# Substitutions at the interface of a nanobody with ribosomal protein bS20

The starting design is a 118-residue nanobody that sits across two helical segments and adjoining loops of its target, the small ribosomal subunit protein bS20 from the PVC group. All structures and binding outcomes described here are computed predictions, and none comes from an experiment.

Target sequence: MPNIKSAKKRLLTSEKSRQGNKSVKSRITTTRRKFISAVAGDDKTAADAAFGTFCSALDKGVKRGAIKKNNANRRKSRAAARLSSGFAA

Starting nanobody sequence: EVQLQASGGGLVQPGGSLRLSCAASGIDSSLYSMSWYRQAPGKQREVVATISTRGRPLYQDSVEGRFTISRDMAKNTVYLQMNSLKPEDTAVYFCNARSISPTRESYWGQGTQVTVSS

Residues are numbered sequentially along each chain, without an antibody numbering scheme. The binder's CDR2 loop lies mainly against target Arg82 and Ser85, with Leu58 also reaching target Phe35 and Ile36. Framework residues Val47 and Gln60 share Ile36, while Asp61 and Glu64 form salt bridges with target Arg32. CDR3 meets the target loops around Gly41 and Phe87. This design is the current lead until a variant improves on it.

## 1. R56I and I100L

Binder Arg56 rests against target Ala81 and Arg82, while Ile100 touches target Gly86 and Phe87 and shares a backbone hydrogen bond with Ala88. With both substituted, predicted binding is much weaker. Ile56 keeps the old contacts and adds target Ser85, but Leu100 loses the bond to Ala88. Altered branching may shift CDR3, although neither substitution is tested alone.

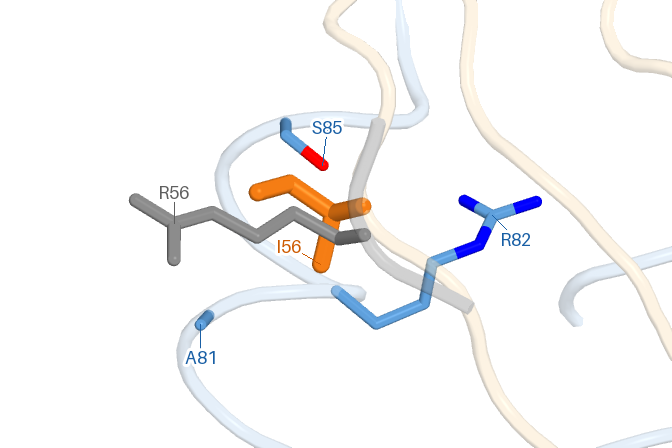
R56I beside target Ala81, Arg82 and Ser85, with the old side chain in gray, the new one in orange and target residues in blue. Here and below, any dashes link polar atoms that lie close in one sampled model; only those that persist from model to model count as bonds in the text.

## 2. R56K and I100T

Lysine replaces the arginine beside target Ala81 and Arg82, and threonine replaces the isoleucine on target Gly86 and Phe87. The variant is a far poorer predicted binder and cannot be placed reliably. Lysine preserves the charge, so a smaller, more polar neighbor for Phe87 is a plausible but unproven cause.

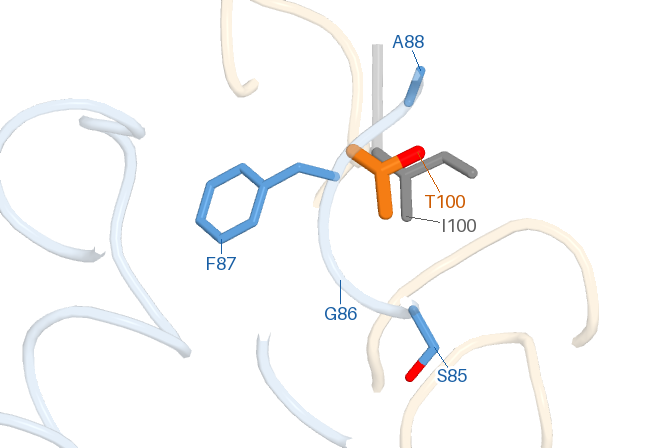
I100T superimposed on the current lead's pose, near target Gly86, Phe87 and Ala88.

## 3. R104H

In CDR3, Arg104 hydrogen-bonds to the backbone of target Gly41 and Gly86 and lies against Asp42 and Phe87. Histidine here makes predicted binding much weaker, and no dependable arrangement emerges. In this design, the shorter side chain may be unable to tie the two target loops together.

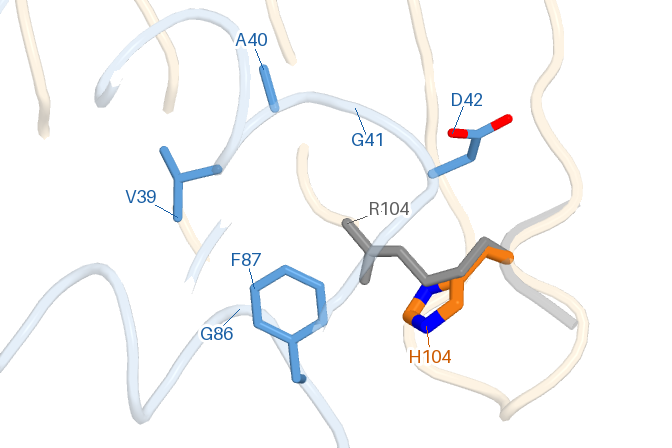
R104H overlaid on the current lead's pose, among target Gly41, Asp42, Gly86 and Phe87.

## 4. R54S and I100W

This variant alters binder Arg54, which touches target Ser85, and Ile100, which meets the target from Gly86 to Ala88. Predicted binding is far weaker. The geometry of the complex is uncertain, but tryptophan could crowd the target loop, and serine could fall short of Ser85.

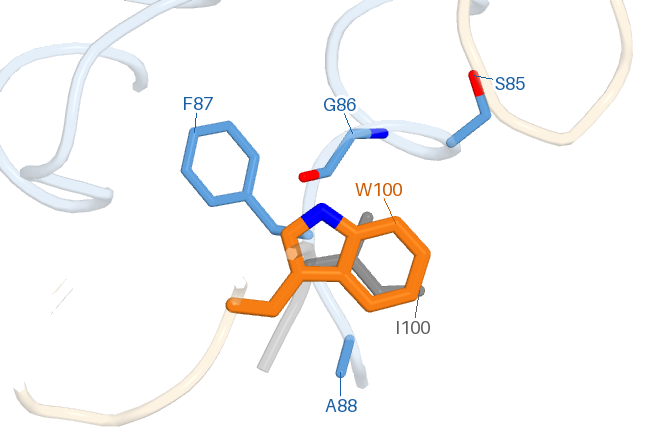
I100W placed on the current lead's pose, beside target Ser85 through Ala88.

## 5. R56Y and L58F

Aromatic rings replace binder Arg56, beside target Ala81 and Arg82, and Leu58, which spans target Phe35, Ile36 and Arg82. The result is a much poorer predicted binder with no well-defined placement. Because leucine already contacts both helices, there may be little room for phenylalanine, though the tyrosine could also contribute.

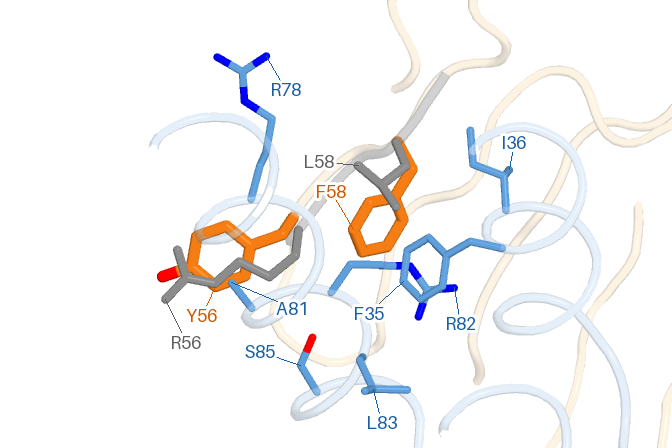
L58F and R56Y superimposed on the current lead's pose, near target Phe35, Ile36, Ala81 and Arg82.

## 6. T50F

Binder Thr50 touches target Arg82 and hydrogen-bonds to it. When it becomes phenylalanine, predicted binding is weaker. The ring instead reaches target Val39 and Ala40, while binder Ser52, Arg54 and Arg56 lose packing along the other helix. The new nonpolar contact apparently does not repay these losses and the missing hydroxyl in this setting.

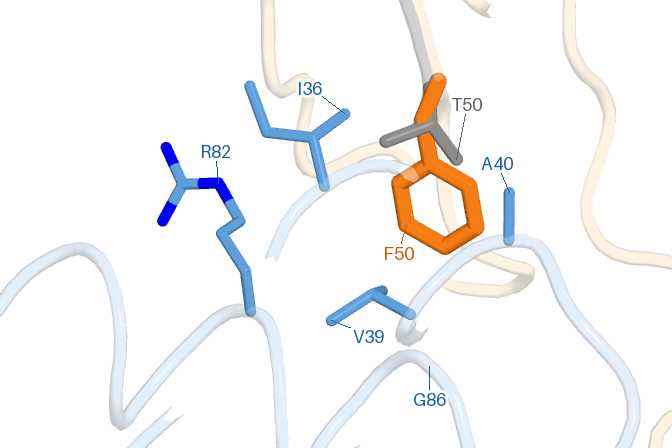
T50F among target Ile36, Val39, Ala40, Arg82 and Gly86.

## 7. S52H

Binder Ser52 sits against target Arg82 and Ser85, hydrogen-bonding to the latter. The histidine variant is a far poorer predicted binder. Its contacts cannot be assigned with confidence, but an imidazole ring is probably too bulky for a site where a small hydroxyl approaches the helix closely.

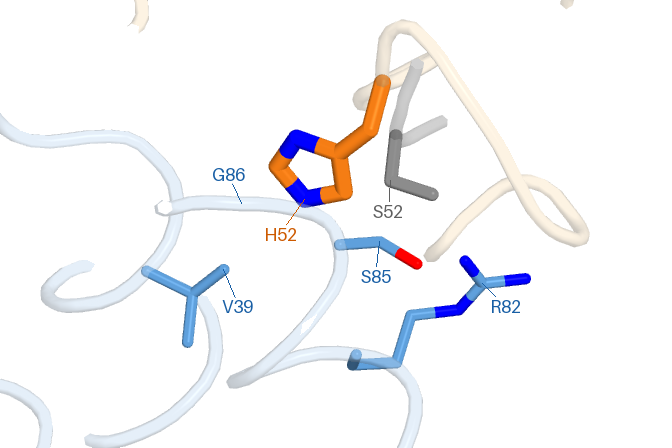
S52H with target Val39, Arg82, Ser85 and Gly86.

## 8. I51L and R56V

Binder Ile51 only grazes target Arg82, whereas Arg56 lies against both Arg82 and Ala81. Together, the substitutions leave predicted binding much weaker. Leu51 stays peripheral and Val56 adds target Ser85, yet binder Ile100 loses its packing against target Gly86 and Phe87. A change in CDR2 may therefore disturb the seating of CDR3.

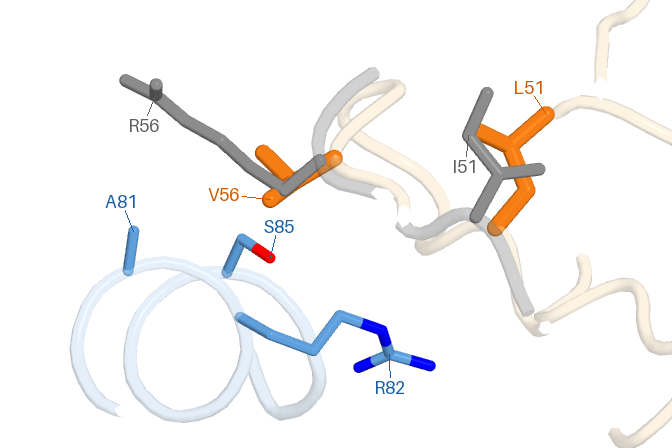
R56V and I51L with target Ala81, Arg82 and Ser85.

## 9. S35L and Y59N

The binder's Ser35 makes marginal contact with target Ala40, and its Tyr59 forms a backbone hydrogen bond to target Arg32. Predicted binding is far weaker after both are replaced, with no trustworthy orientation. The old contacts explain little, although leucine may crowd the space that serine occupies.

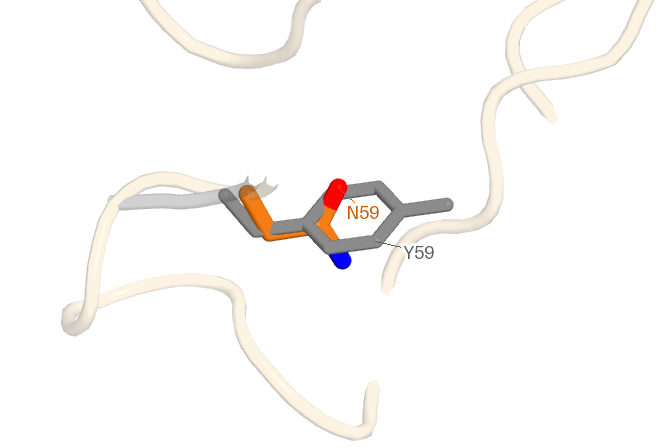
Y59N overlaid on the current lead's pose, with no target residue near enough to draw.

## 10. T50F and Y59H

Phenylalanine replaces Thr50, a hydrogen-bond partner of target Arg82, and histidine replaces Tyr59, whose backbone bonds to target Arg32. Predicted binding is stronger, and this variant becomes the current lead.

Phe50 now contacts target Arg82 as well as Val39 and Ala40, bridging the helices. His59 retains the backbone bond, and binder Pro57 and Gln60 gain hydrogen bonds to target Arg82 and Arg33, respectively. Since T50F alone is unfavorable, Y59H makes the difference in its presence, perhaps by letting CDR2 settle around the ring.

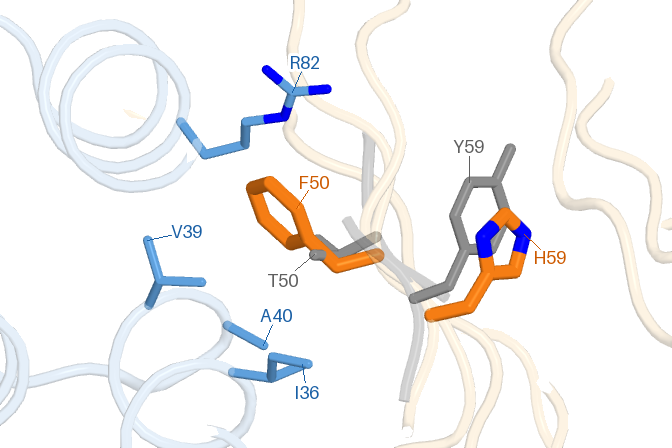
T50F and Y59H with target Ile36, Val39, Ala40 and Arg82.

## 11. R56D and R98M

In the current lead, Arg56 touches target Arg82, while Arg98 bonds to the backbone of target Ala40 and rests on Gly41 and Asp42. Substituting both gives a much poorer predicted binder whose position is unresolved. Methionine cannot donate arginine's side-chain hydrogen bonds or complement Asp42, which may outweigh any attraction between the new aspartate and Arg82.

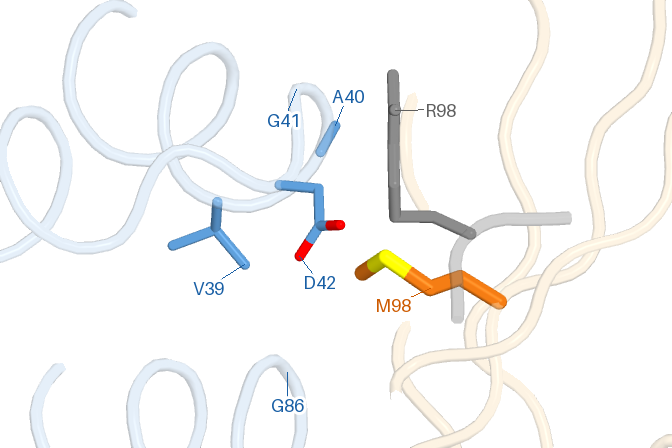
R98M near target Ala40, Gly41 and Asp42.

## 12. H59D and R104S

Binder His59 bonds through its backbone to target Arg32, and Arg104 engages the backbone of target Val39, Gly41 and Gly86 while touching Asp42 and Phe87. Predicted binding becomes much weaker, and no reliable complex forms in the model. Serine probably cannot reach across the target loops, though the aspartate's share of the loss is unknown.

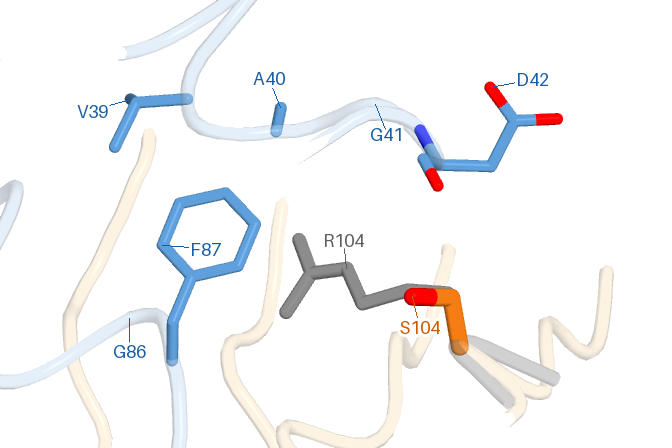
R104S superimposed on the current lead's pose, near target Val39, Gly41, Asp42, Gly86 and Phe87.

## 13. F50T and R56F

Binder Phe50, which covers target Val39, Ala40 and Arg82, returns to threonine, and Arg56, also on Arg82, becomes phenylalanine. This is a poorer predicted binder than the current lead. Phe56 spreads over target Arg78, Ala81 and Arg82, but Thr50 touches only Ala40. Extra packing on one helix seemingly fails to replace a bridge between both.

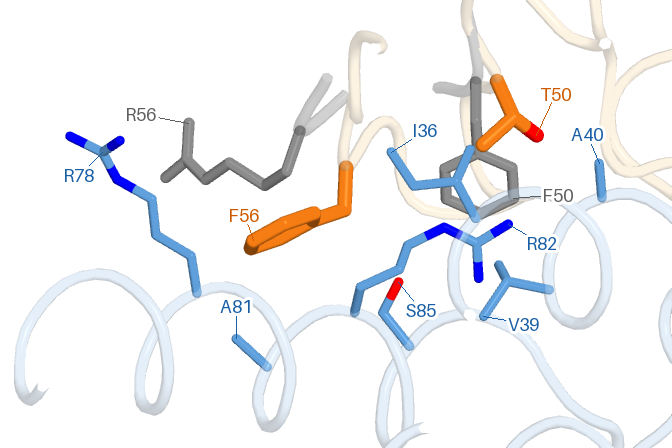
F50T and R56F with target Val39, Ala40, Arg78, Ala81 and Arg82.

## 14. Y32F and R56M

The binder's Tyr32, in CDR1, has no persistent contact with the target, and its Arg56 lies on target Arg82. With these substitutions predicted binding is stronger, so both pass into the current lead.

Phe32 still lacks a steady partner, while Met56 touches target Ala81 and Arg82. Methionine plausibly supplies flexible packing without placing a positive charge beside Arg82. An indirect contribution from Phe32 cannot be excluded.

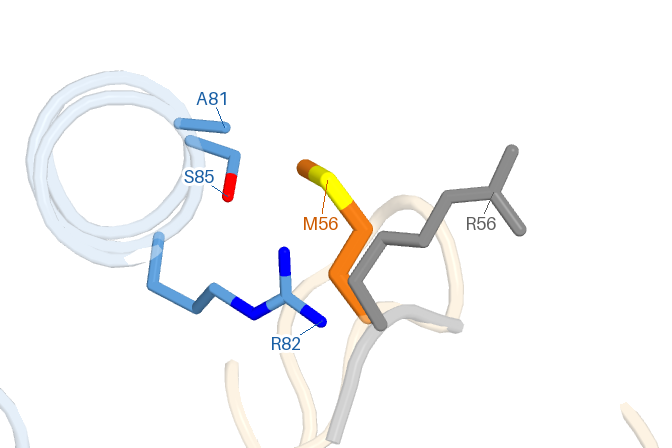
R56M beside target Ala81, Arg82 and Ser85.

## 15. R104H

Histidine again replaces Arg104, which links the target loops through backbone hydrogen bonds and contacts with Asp42 and Phe87. The variant is a better predicted binder and becomes the current lead.

His104 keeps the packing and bonds to the backbone of target Asp42. Binder Arg98 now bonds to the backbone of target Val39, Gly41 and Gly86, and binder Ser33 and Thr53 gain bonds to Gly86 and Ser85, respectively. The contrast with variant 3 suggests that the intervening substitutions allow Arg98 to take over the former role of Arg104.

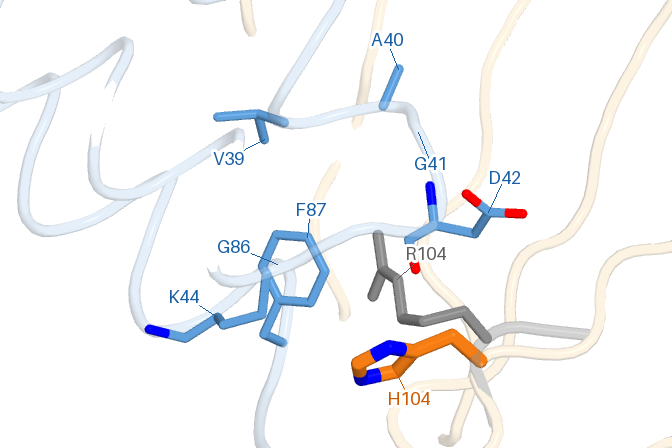
R104H among target Val39, Gly41, Asp42, Gly86 and Phe87.

## 16. S52G and R98N

Binder Ser52 hydrogen-bonds to target Ser85, and Arg98 supplements its bonds to the target backbone with packing against Gly41, Asp42 and Phe87. Replacing them makes predicted binding far weaker and leaves the orientation in doubt. Glycine lacks the hydroxyl and asparagine lacks arginine's reach and charge, so either could be responsible.

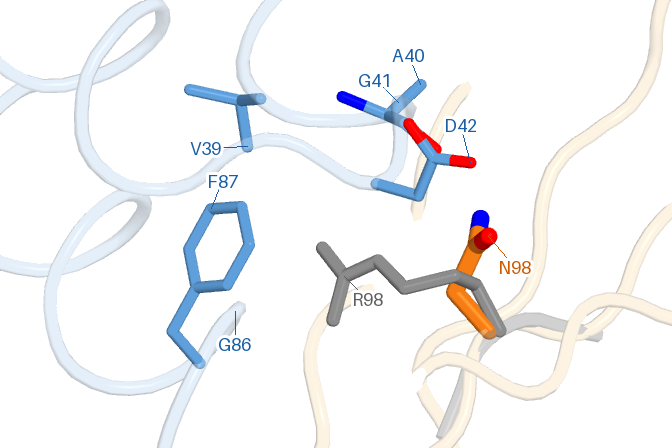
R98N overlaid on the current lead's pose, near target Val39, Gly41, Asp42, Gly86 and Phe87.

## 17. F50T

Binder Phe50, now against target Val39, Ala40 and Gly86, is returned to threonine on its own. Predicted binding is much weaker. Thr50 touches Ala40 and recovers its hydrogen bond to target Arg82, but binder Ser33 and Thr53 lose bonds to the target backbone. The ring thus appears to support the seating of its neighbors as well as providing its own contacts.

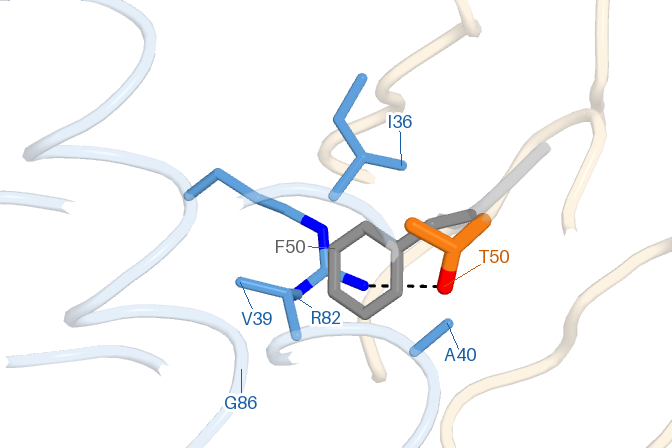
F50T among target Ile36, Val39, Ala40, Arg82 and Gly86.

## The resulting design and the target's preferences

The best design is variant 15, which carries Y32F, T50F, R56M, Y59H and R104H. Its predicted binding is much stronger than that of the starting design, and its interface is modelled with confidence.

Final nanobody sequence: EVQLQASGGGLVQPGGSLRLSCAASGIDSSLFSMSWYRQAPGKQREVVAFISTRGMPLHQDSVEGRFTISRDMAKNTVYLQMNSLKPEDTAVYFCNARSISPTHESYWGQGTQVTVSS

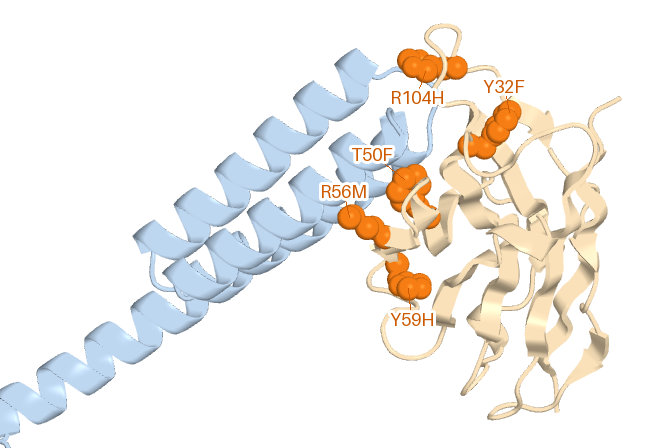
The whole final complex, with the target in pale blue, the binder in pale orange and side chains that differ from the start as orange spheres.

Along the target helices, the predictions favor nonpolar packing: binder Phe50 on target Val39 and Ala40, Val47 and Leu58 around target Ile36, and a flexible, neutral Met56 beside target Ala81 and Arg82. These preferences are conditional. Phenylalanine at position 50 helps with His59 but not with Tyr59, and Met56 is seen only alongside Phe32.

Around this patch, they favor polar groups with suitable reach. The binder retains a small Ser52 against target Ser85, an acidic Asp61 opposite target Arg32, and a long Arg98 donating hydrogen bonds to the backbone of both target loops. Binder Ile100 and His104 contact target Phe87, with histidine preferred to arginine only in the later design.

The predictions argue against bulk at binder position 52 and against removing Phe50 once the interface has formed around it. Less directly, because the evidence comes from paired substitutions, they discourage enlarging Leu58, replacing Arg98 or Ile100, and shortening position 104 to serine.